Designing a minibinder for a GDSL-like lipase

Strands, helices and loops meet at this site, presenting backbone polar groups, oily side chains and charges side by side. A binder has to displace water from this mixed surface and make up for the interactions that water provided. The target is a GDSL-like Lipase/Acylhydrolase family protein from Mycobacteriaceae, and the design is a 70-residue minibinder. All structures and effects described here come from computation, not experiment.

Target sequence: MAWGEMLDGSDLADTVAPGVQVVADVAAEGRAGYAVPGDHGSVFVDLTARAVKPDDVLVVFFGSRNDQGVDAGLLAEMARNAFDLARRITPAARLLVIGPPWPTADVPESVLQVRDILNATAHGAGAAFVDPIADRWFVDRPDLIGPDGVHPNDAGHAYLADKIAPIIGAQLPRRR

Starting binder: QPFDDLTFDIERKDDGTIRLTATRREDDPDPPDVAEFLIRELFLRRIEDPVISIRPYTPEELRELARRRR

Predicted structure:
């Protein structure tokens, strides 16, 4: 799967809009997880249905602590459902699953369980997995965490941008 | 700045999804570098827990752009 397969780079694309290359569609719902319904009732499989297009090159899933405490079997099943739906909608795209981050090095067992289940489920689906906990994101950086001690502040979101953007770029084919 | 000529658009769709597009006017962009710009803009806007689809323009979208440029 390459950028050129979705665009005829030798005729219309080169003639009309040679510099317009990338579209991102994003579905997000507050407090939603793979298994935990968000503020409007969506779980990640519902978000997948809204965001994923047949001609995708990459689909990225970034869930957080919202699935903390969910039964392991249910979490695995619901995560598999989201990944399988993406595979059905866009069989040629790569899938990337980014596990939950935690604001400190002292990670609750329930969050480690989410990380482990998502890692295993992602690999079963042929998806790449990135592990913010293993990579120590936010560790020793309380300045990046907002007043509730859980959610990143504005600087924390810039930090996420700096971590995630190159990871996503590495999953995408280069023009050549 | 590597993206000085980049035009960036955000649109909220009827189904609640957000569409981000990036257009470069004068360079032949490498799509991963453009995608990295879009992702940075998304997270700077505090998106949490997203599912993100990334793709090129469809042929139909390219034809629509051709009509507008005439």
């Amino acid at each position: 799967m390459a950028w050129g397969e979705m665009l005829d780079g030798s005729d219309l694309a080169d003639t009309v809009a040679p510099g317009v290359q990338v579209v991102a569609d994003v579905a997000a719902e507050g407090r939603a997880g793979y298994a935990v319904p968000g503020d409007h009732g969506s779980v990640f499989v519902d978000l997948t249905a809204r965001a994923v297009k047949p001609d995708d090159v990459l689909v990225v899933f970034f869930g957080s602590r919202n699935d903390q405490g969910v039964d392991a079997g249910l979490l695995a099943e619901m995560a598999r459902n989201a990944f399988d739906l993406a595979r059905r909608i866009t069989p040629a795209a790569r899938l990337l699953v980014i596990g939950p981050p935690w604001p400190t090095a002292d990670v609750p067992e329930s969050v480690l369980q989410v990380r482990d289940i998502l890692n295993a489920t992602a690999h079963g689906a042929g998806a790449a997995f990135v592990d913010p906990i293993a990579d120590r994101w936010f560790v020793d950086r309380p300045d990046l965490i907002g007043p509730d001690g859980v959610h990143p502040n504005d600087a924390g979101h810039a930090y996420l941008a700096d971590k995630i953007a190159p990871i996503i770029g590495a999953q995408l084919p280069r023009r050549r | 700045q590597p993206f000085d000529d980049l035009t960036f658009d955000i649109e909220r769709k009827d189904d609640g999804t957000i569409r981000l597009t990036a257009t470069r006017r004068e360079d032949d962009p490498d799509p991963p570098d453009v995608a990295e710009f879009l992702i940075r803009e998304l997270f700077l806007r505090r998106i949490e827990d997203p599912v993100i689809s990334i793709r090129p323009y469809t042929p139909e979208e390219l034809r629509e752009l051709a009509r507008r440029r005439r």

Every replacement is in the binder. Each variant is built on and compared with the baseline, the best design so far.

Claim: the R19K, I39K, L62A variant binds better than the starting design. Agree or disagree?

Prediction: Disagree; it binds far worse. Binder position 19 loses its salt bridge to target D25, and A62 gives up the leucine's packing on target L7, L12 and A13. In the binder's first helix, I39 rests against target I164, A165 and I168, whereas K39 meets A161 and A165. Losing both nonpolar contact and a charge pair plausibly hurts, but the blame cannot be divided. The starting design remains the baseline.

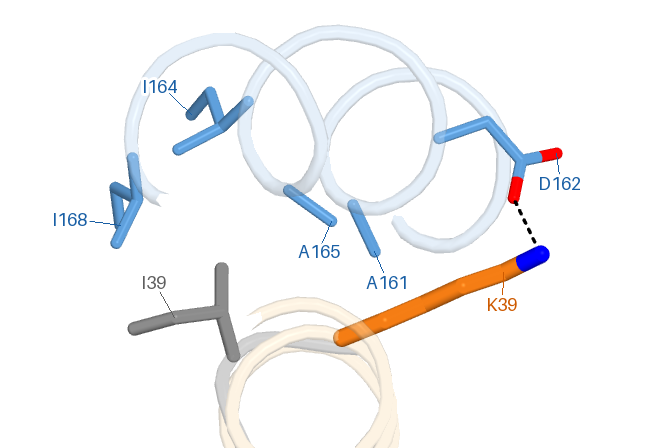
I39K beside target A161, D162, I164, A165 and I168, with the old side chain gray, the new one orange and target residues blue. Dashes in these pictures mark polar contacts in a single prediction; some don't hold up in repeat predictions, and the text doesn't count them.

Does the I54V variant still hold onto the target as well as before?

Prediction: Yes, about as well. This position in the binder's third strand keeps its backbone hydrogen bonds with target V57 and L58 and its contact with L172. Valine, one carbon smaller, stops packing against target L58, apparently at little cost. The baseline keeps I54.

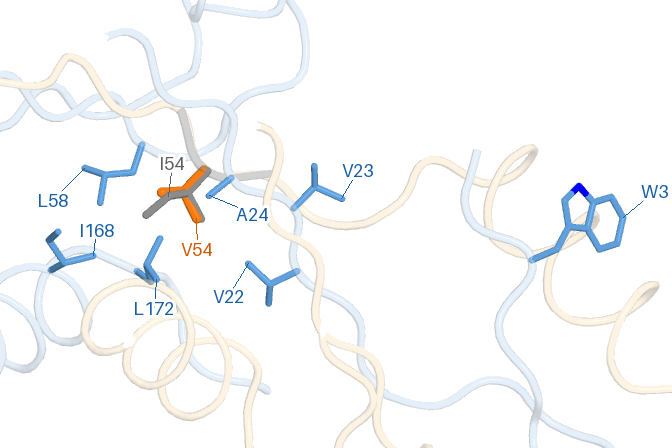
I54V among target W3, V22, V23, A24, L58, I168 and L172.

Tighter or looser binding after E26R?

Prediction: Tighter. Neither glutamate nor arginine at this loop position makes lasting contact with the target. Nearby, binder T21 moves from target V23 to Q21, and binder T23 gains a hydrogen bond to the same glutamine. The charge reversal may act through loop shape or longer-range electrostatics, though direct contacts do not explain the gain. E26R joins the baseline.

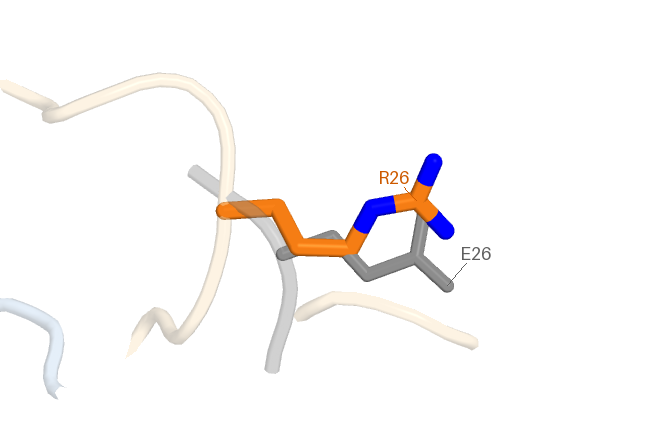
E26R, with no target residue close enough to be drawn.

What is T17V likely to do to binding?

Prediction: Likely nothing. In the binder's second strand, T17 lies against target V26, A27 and R50, while V17 lies against D25 and R50. The side chains are similar in shape, and the threonine hydroxyl seems dispensable. The replacement is not kept.

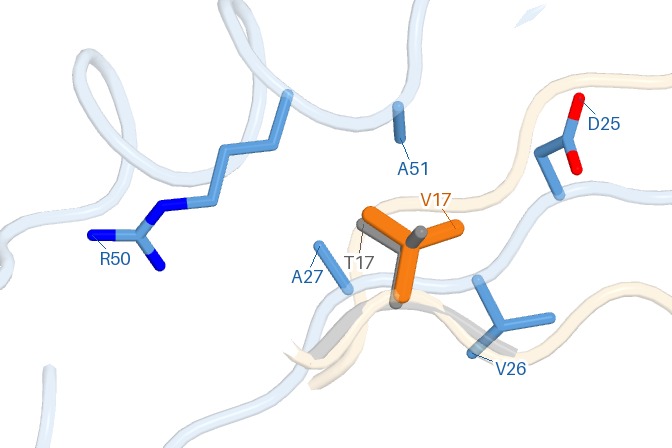
T17V near target D25, V26, A27, R50 and A51.

Might R46K make this a weaker binder?

Prediction: Not weaker, just about equivalent. Lysine in this binder loop reproduces arginine's salt bridge to target D154 and its contact with H157. Either long, positively charged side chain appears to serve, and the baseline keeps R46.

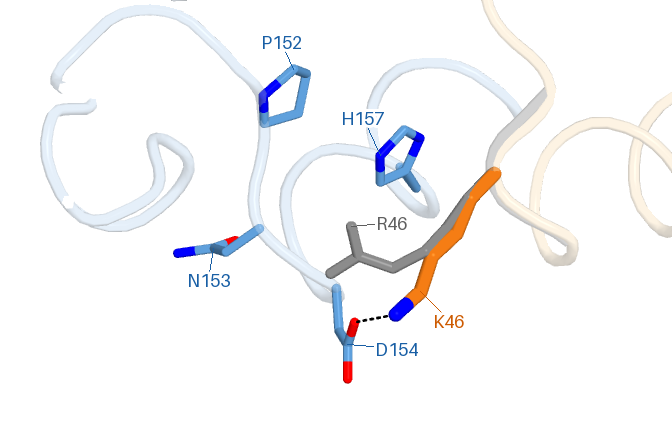
R46K beside target P152, N153, D154 and H157.

Claim: combining T23Y, P32A and R46K gives a better binder than the baseline. Agree or disagree?

Prediction: Disagree; it is about equal. Binder Y23 trades threonine's hydrogen bond with target Q21 for packing on G19 and V20. Binder A32 keeps proline's contacts with target L172 and R174 but drops G169 and P173, while binder K46 again pairs with target D154. The effects may each be small or may cancel. The baseline is unchanged.

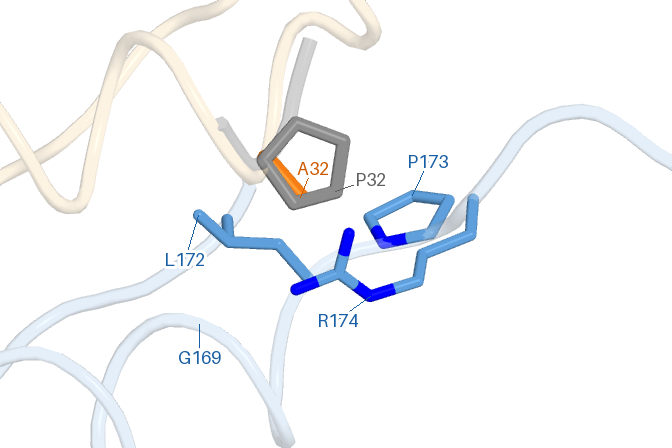
P32A beside target G169, L172, P173 and R174.

With R25N, D30N and D49H, does the binder still hold on as well?

Prediction: No, it holds on less well. All three replacements alter charged loop residues. Binder N25 loses arginine's contact with target V16. Binder N30 lacks aspartate's salt bridge to target R174 and its hydrogen bond to the R175 backbone. Binder H49 still meets target F44 and N66 and adds G30, but no longer hydrogen-bonds to S64. These polar losses could explain the decline, though none is tested alone. The variant is set aside.

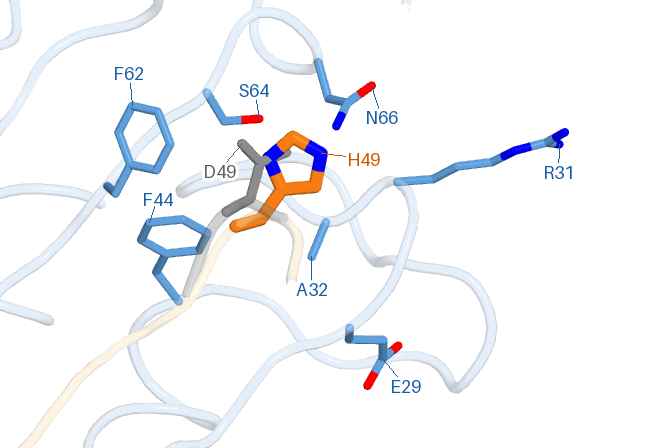
D49H with nearby target residues including F44, F62, S64 and N66.

Is binding tighter or looser after V51R?

Prediction: Much looser. Binder V51, in the third strand, pairs its backbone with target A27 and nestles against F44, L47 and F61. Arginine keeps those contacts, but brings a long, charged side chain into nonpolar surroundings, where shedding water is probably costly. Binder I47 also loses touch with target V26 and A28. The baseline keeps valine.

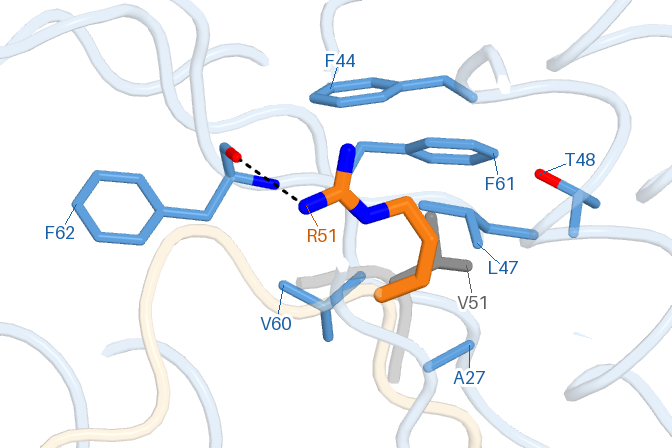
V51R among target A27, F44, L47, T48, V60, F61 and F62.

What is the likely effect of A35V on binding?

Prediction: Likely little or none. Alanine in the binder's first helix touches target V22, and the larger valine reaches L172 as well. Meanwhile, binder I54 loses contact with target I168 and L172, so the added bulk may simply redistribute the packing. A35 stays in the baseline.

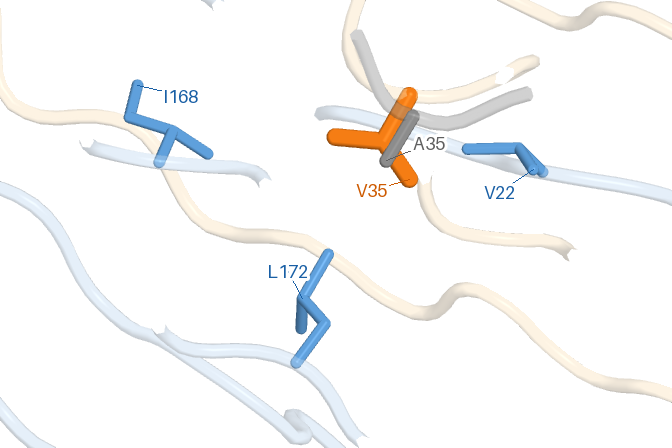
A35V beside target V22, I168 and L172.

Would L20M, T21F and I39L together weaken binding?

Prediction: Yes, this is a weaker binder. Binder M20 preserves the backbone hydrogen bond with target A24. Binder position 21 shifts from target Q21 to V23, and farther along the strand, hydrogen bonds to target Q21 and V20 disappear. Binder L39 retains target I168 but loses isoleucine's contacts with I164 and A165. Disturbed strand pairing or a poorer helix fit could be responsible. None of these replacements is kept.

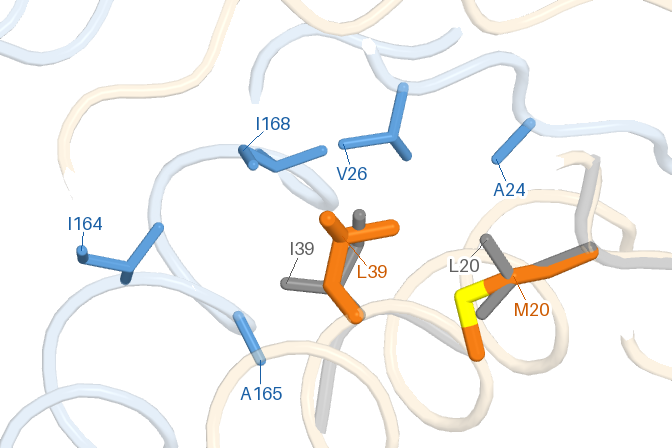
L20M and I39L with target A24, V26, I164, A165 and I168.

Claim: the P29V, P32A, R40H variant binds better than the baseline. Agree or disagree?

Prediction: Agree, it binds better. Binder V29 only grazes target V20, where proline packs against it, and binder A32 again lets go of target G169 and P173. In the first helix, binder H40 keeps arginine's packing on target A161 and A165, with a hydrogen bond to D162 in place of the salt bridge. Elsewhere, binder L44 reaches target A161, and binder P56 and T58 engage target R175.

Removing two rigid prolines may let the loop and helix settle differently, but the local contacts offer no clear explanation. P32A also appears in an earlier neutral variant, and no single replacement can take the credit. All three join the baseline.

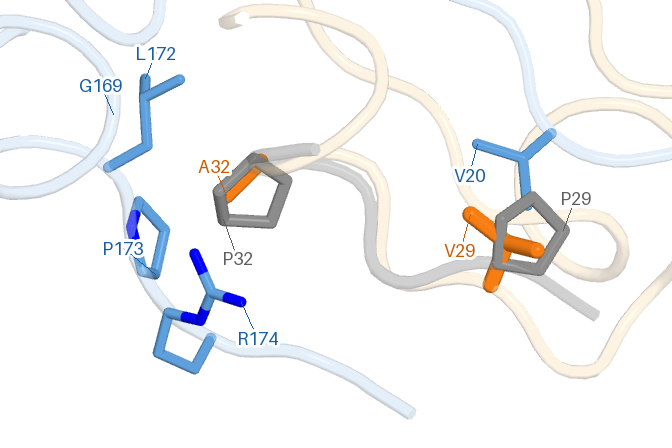
P32A and P29V with target V20, G169, L172, P173 and R174.

Does the L20F, V51R, S53V variant hold the target as well as this baseline does?

Prediction: No, far less well. The binder shifts position. Its F20 keeps the backbone bond to target A24 and adds packing on W3 and V26, but its R51 loses valine's backbone pairing and makes only glancing contacts. Binder V53 rests against target D56 without serine's hydrogen bonds to D25, A51 and D56. The third strand seems to lose its anchoring, and the variant is dropped.

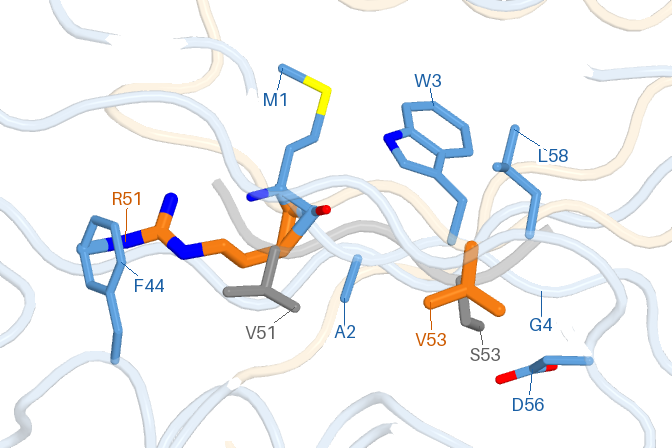
V51R and S53V with target M1, A2, W3, G4, F44, D56 and L58.

Tighter or looser after I18L, R19V and V51R?

Prediction: Far looser. Binder L18 keeps the backbone bond to target V26, while binder V19 cannot form arginine's salt bridge with target D25. Binder R51 still meets target F44 and F61 but loses L47. Given its earlier result, V51R could account for the decline, leaving the other two effects unknown. The baseline stands.

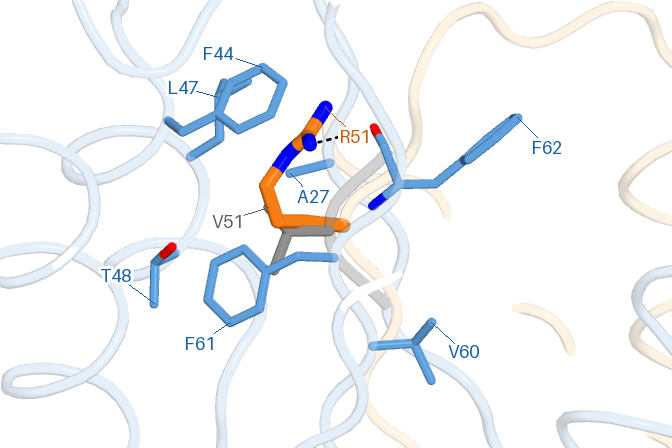
V51R surrounded by target A27, F44, L47, T48, V60, F61 and F62.

What are R24L, V51R and S53V likely to do to binding?

Prediction: Likely diminish it greatly. Binder L24 preserves the backbone bond to target V20. Binder R51, however, leaves valine's nonpolar neighbors for target H151, and binder V53 has no lasting contact to replace serine's hydrogen bonds. Both variants carrying this pair dislodge that stretch of strand, suggesting that serine helps hold it in place, although S53V is never tested alone. Nothing carries forward.

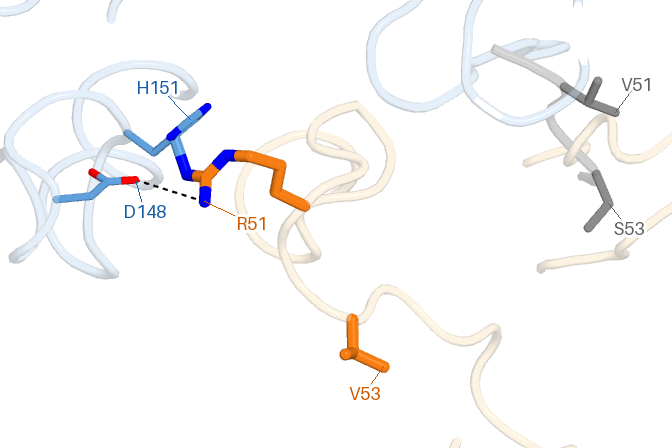
V51R and S53V near target D148 and H151, with the old binder laid onto the new pose.

Might V51R alone weaken binding now that the baseline includes P29V, P32A and R40H?

Prediction: Yes, it makes a much weaker binder. As before, arginine retains valine's backbone bond to target A27 and its contacts with F44, L47 and F61, while binder I47 comes away from target V26 and A28. The repeat supports a mismatch of charge or size: touching the same residues need not mean suiting them. V51 stays in the baseline.

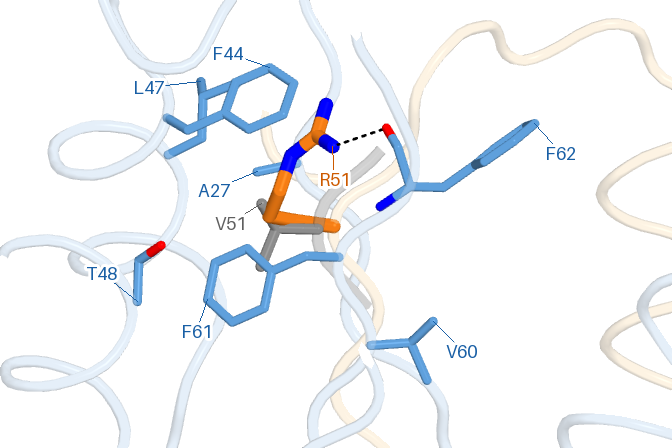
V51R with target A27, F44, L47, T48, V60, F61 and F62.

Claim: R25Q, V34A and R46Y together improve on the baseline. Agree or disagree?

Prediction: Disagree; the variant binds worse. Binder Q25 turns faint contacts into packing on target P18 and a backbone bond with G19. Binder A34 scarcely reaches target V20 and V22, which valine packs against. Binder Y46 stays against target H157 but exchanges the D154 salt bridge for hydrogen bonds and packing. The lost bulk, the lost charge or both may outweigh the gains. The variant is not kept.

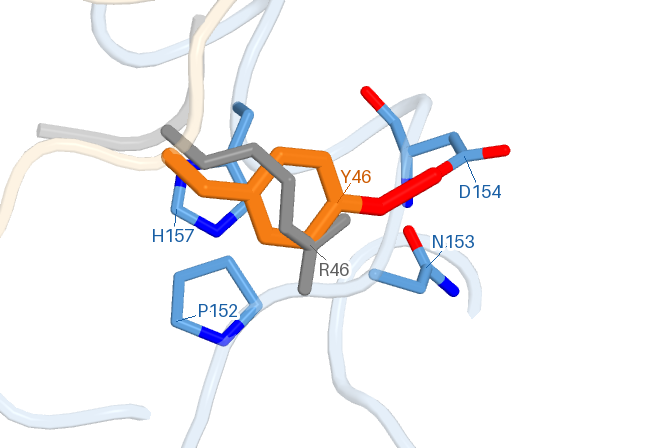
R46Y beside target P152, N153, D154 and H157.

The best design overall carries E26R, P29V, P32A and R40H. It is predicted to bind far better than the starting design, and its interface is modelled with confidence.

Final binder: QPFDDLTFDIERKDDGTIRLTATRRRDDVDPADVAEFLIHELFLRRIEDPVISIRPYTPEELRELARRRR

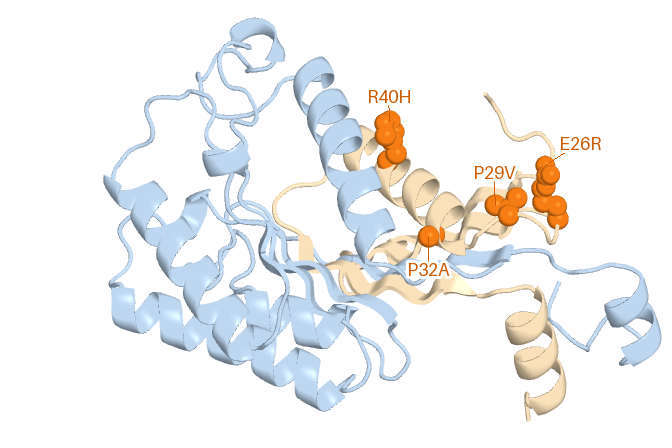
The whole final complex, with the target pale blue, the binder pale orange and the side chains that differ from the start as orange spheres.

The predictions favor a binder that pairs backbones with this target. Binder positions 18, 20, 22 and 24 run along target V26 to V20, while binder positions 50 to 55 bond to target strand residues within V23 to A27 and V57 to F62. The clearest preference is at binder position 51, where compact, nonpolar valine suits target F44, L47 and F61 far better than arginine. The first helix adds nonpolar packing, with binder V34 on target V20 and V22, binder I39 on target A165 and I168, and the untested binder F43 on target F62, A161 and I164.

Around this core, the favored design pairs binder R19 with target D25, binder D30 with target R174, and a positive charge at binder position 46 with target D154. Arginine is preferred to glutamate at binder position 26, and binder V29, A32 and H40 are favored as a set, while valine is tolerated at 17, 35 and 54. Evidence from combined replacements cautions against removing those salt bridges, shrinking binder V34 or L62, changing binder I39 to lysine or leucine, or giving up the hydroxyl of binder S53. Above all, the predictions favor keeping arginine out of binder position 51.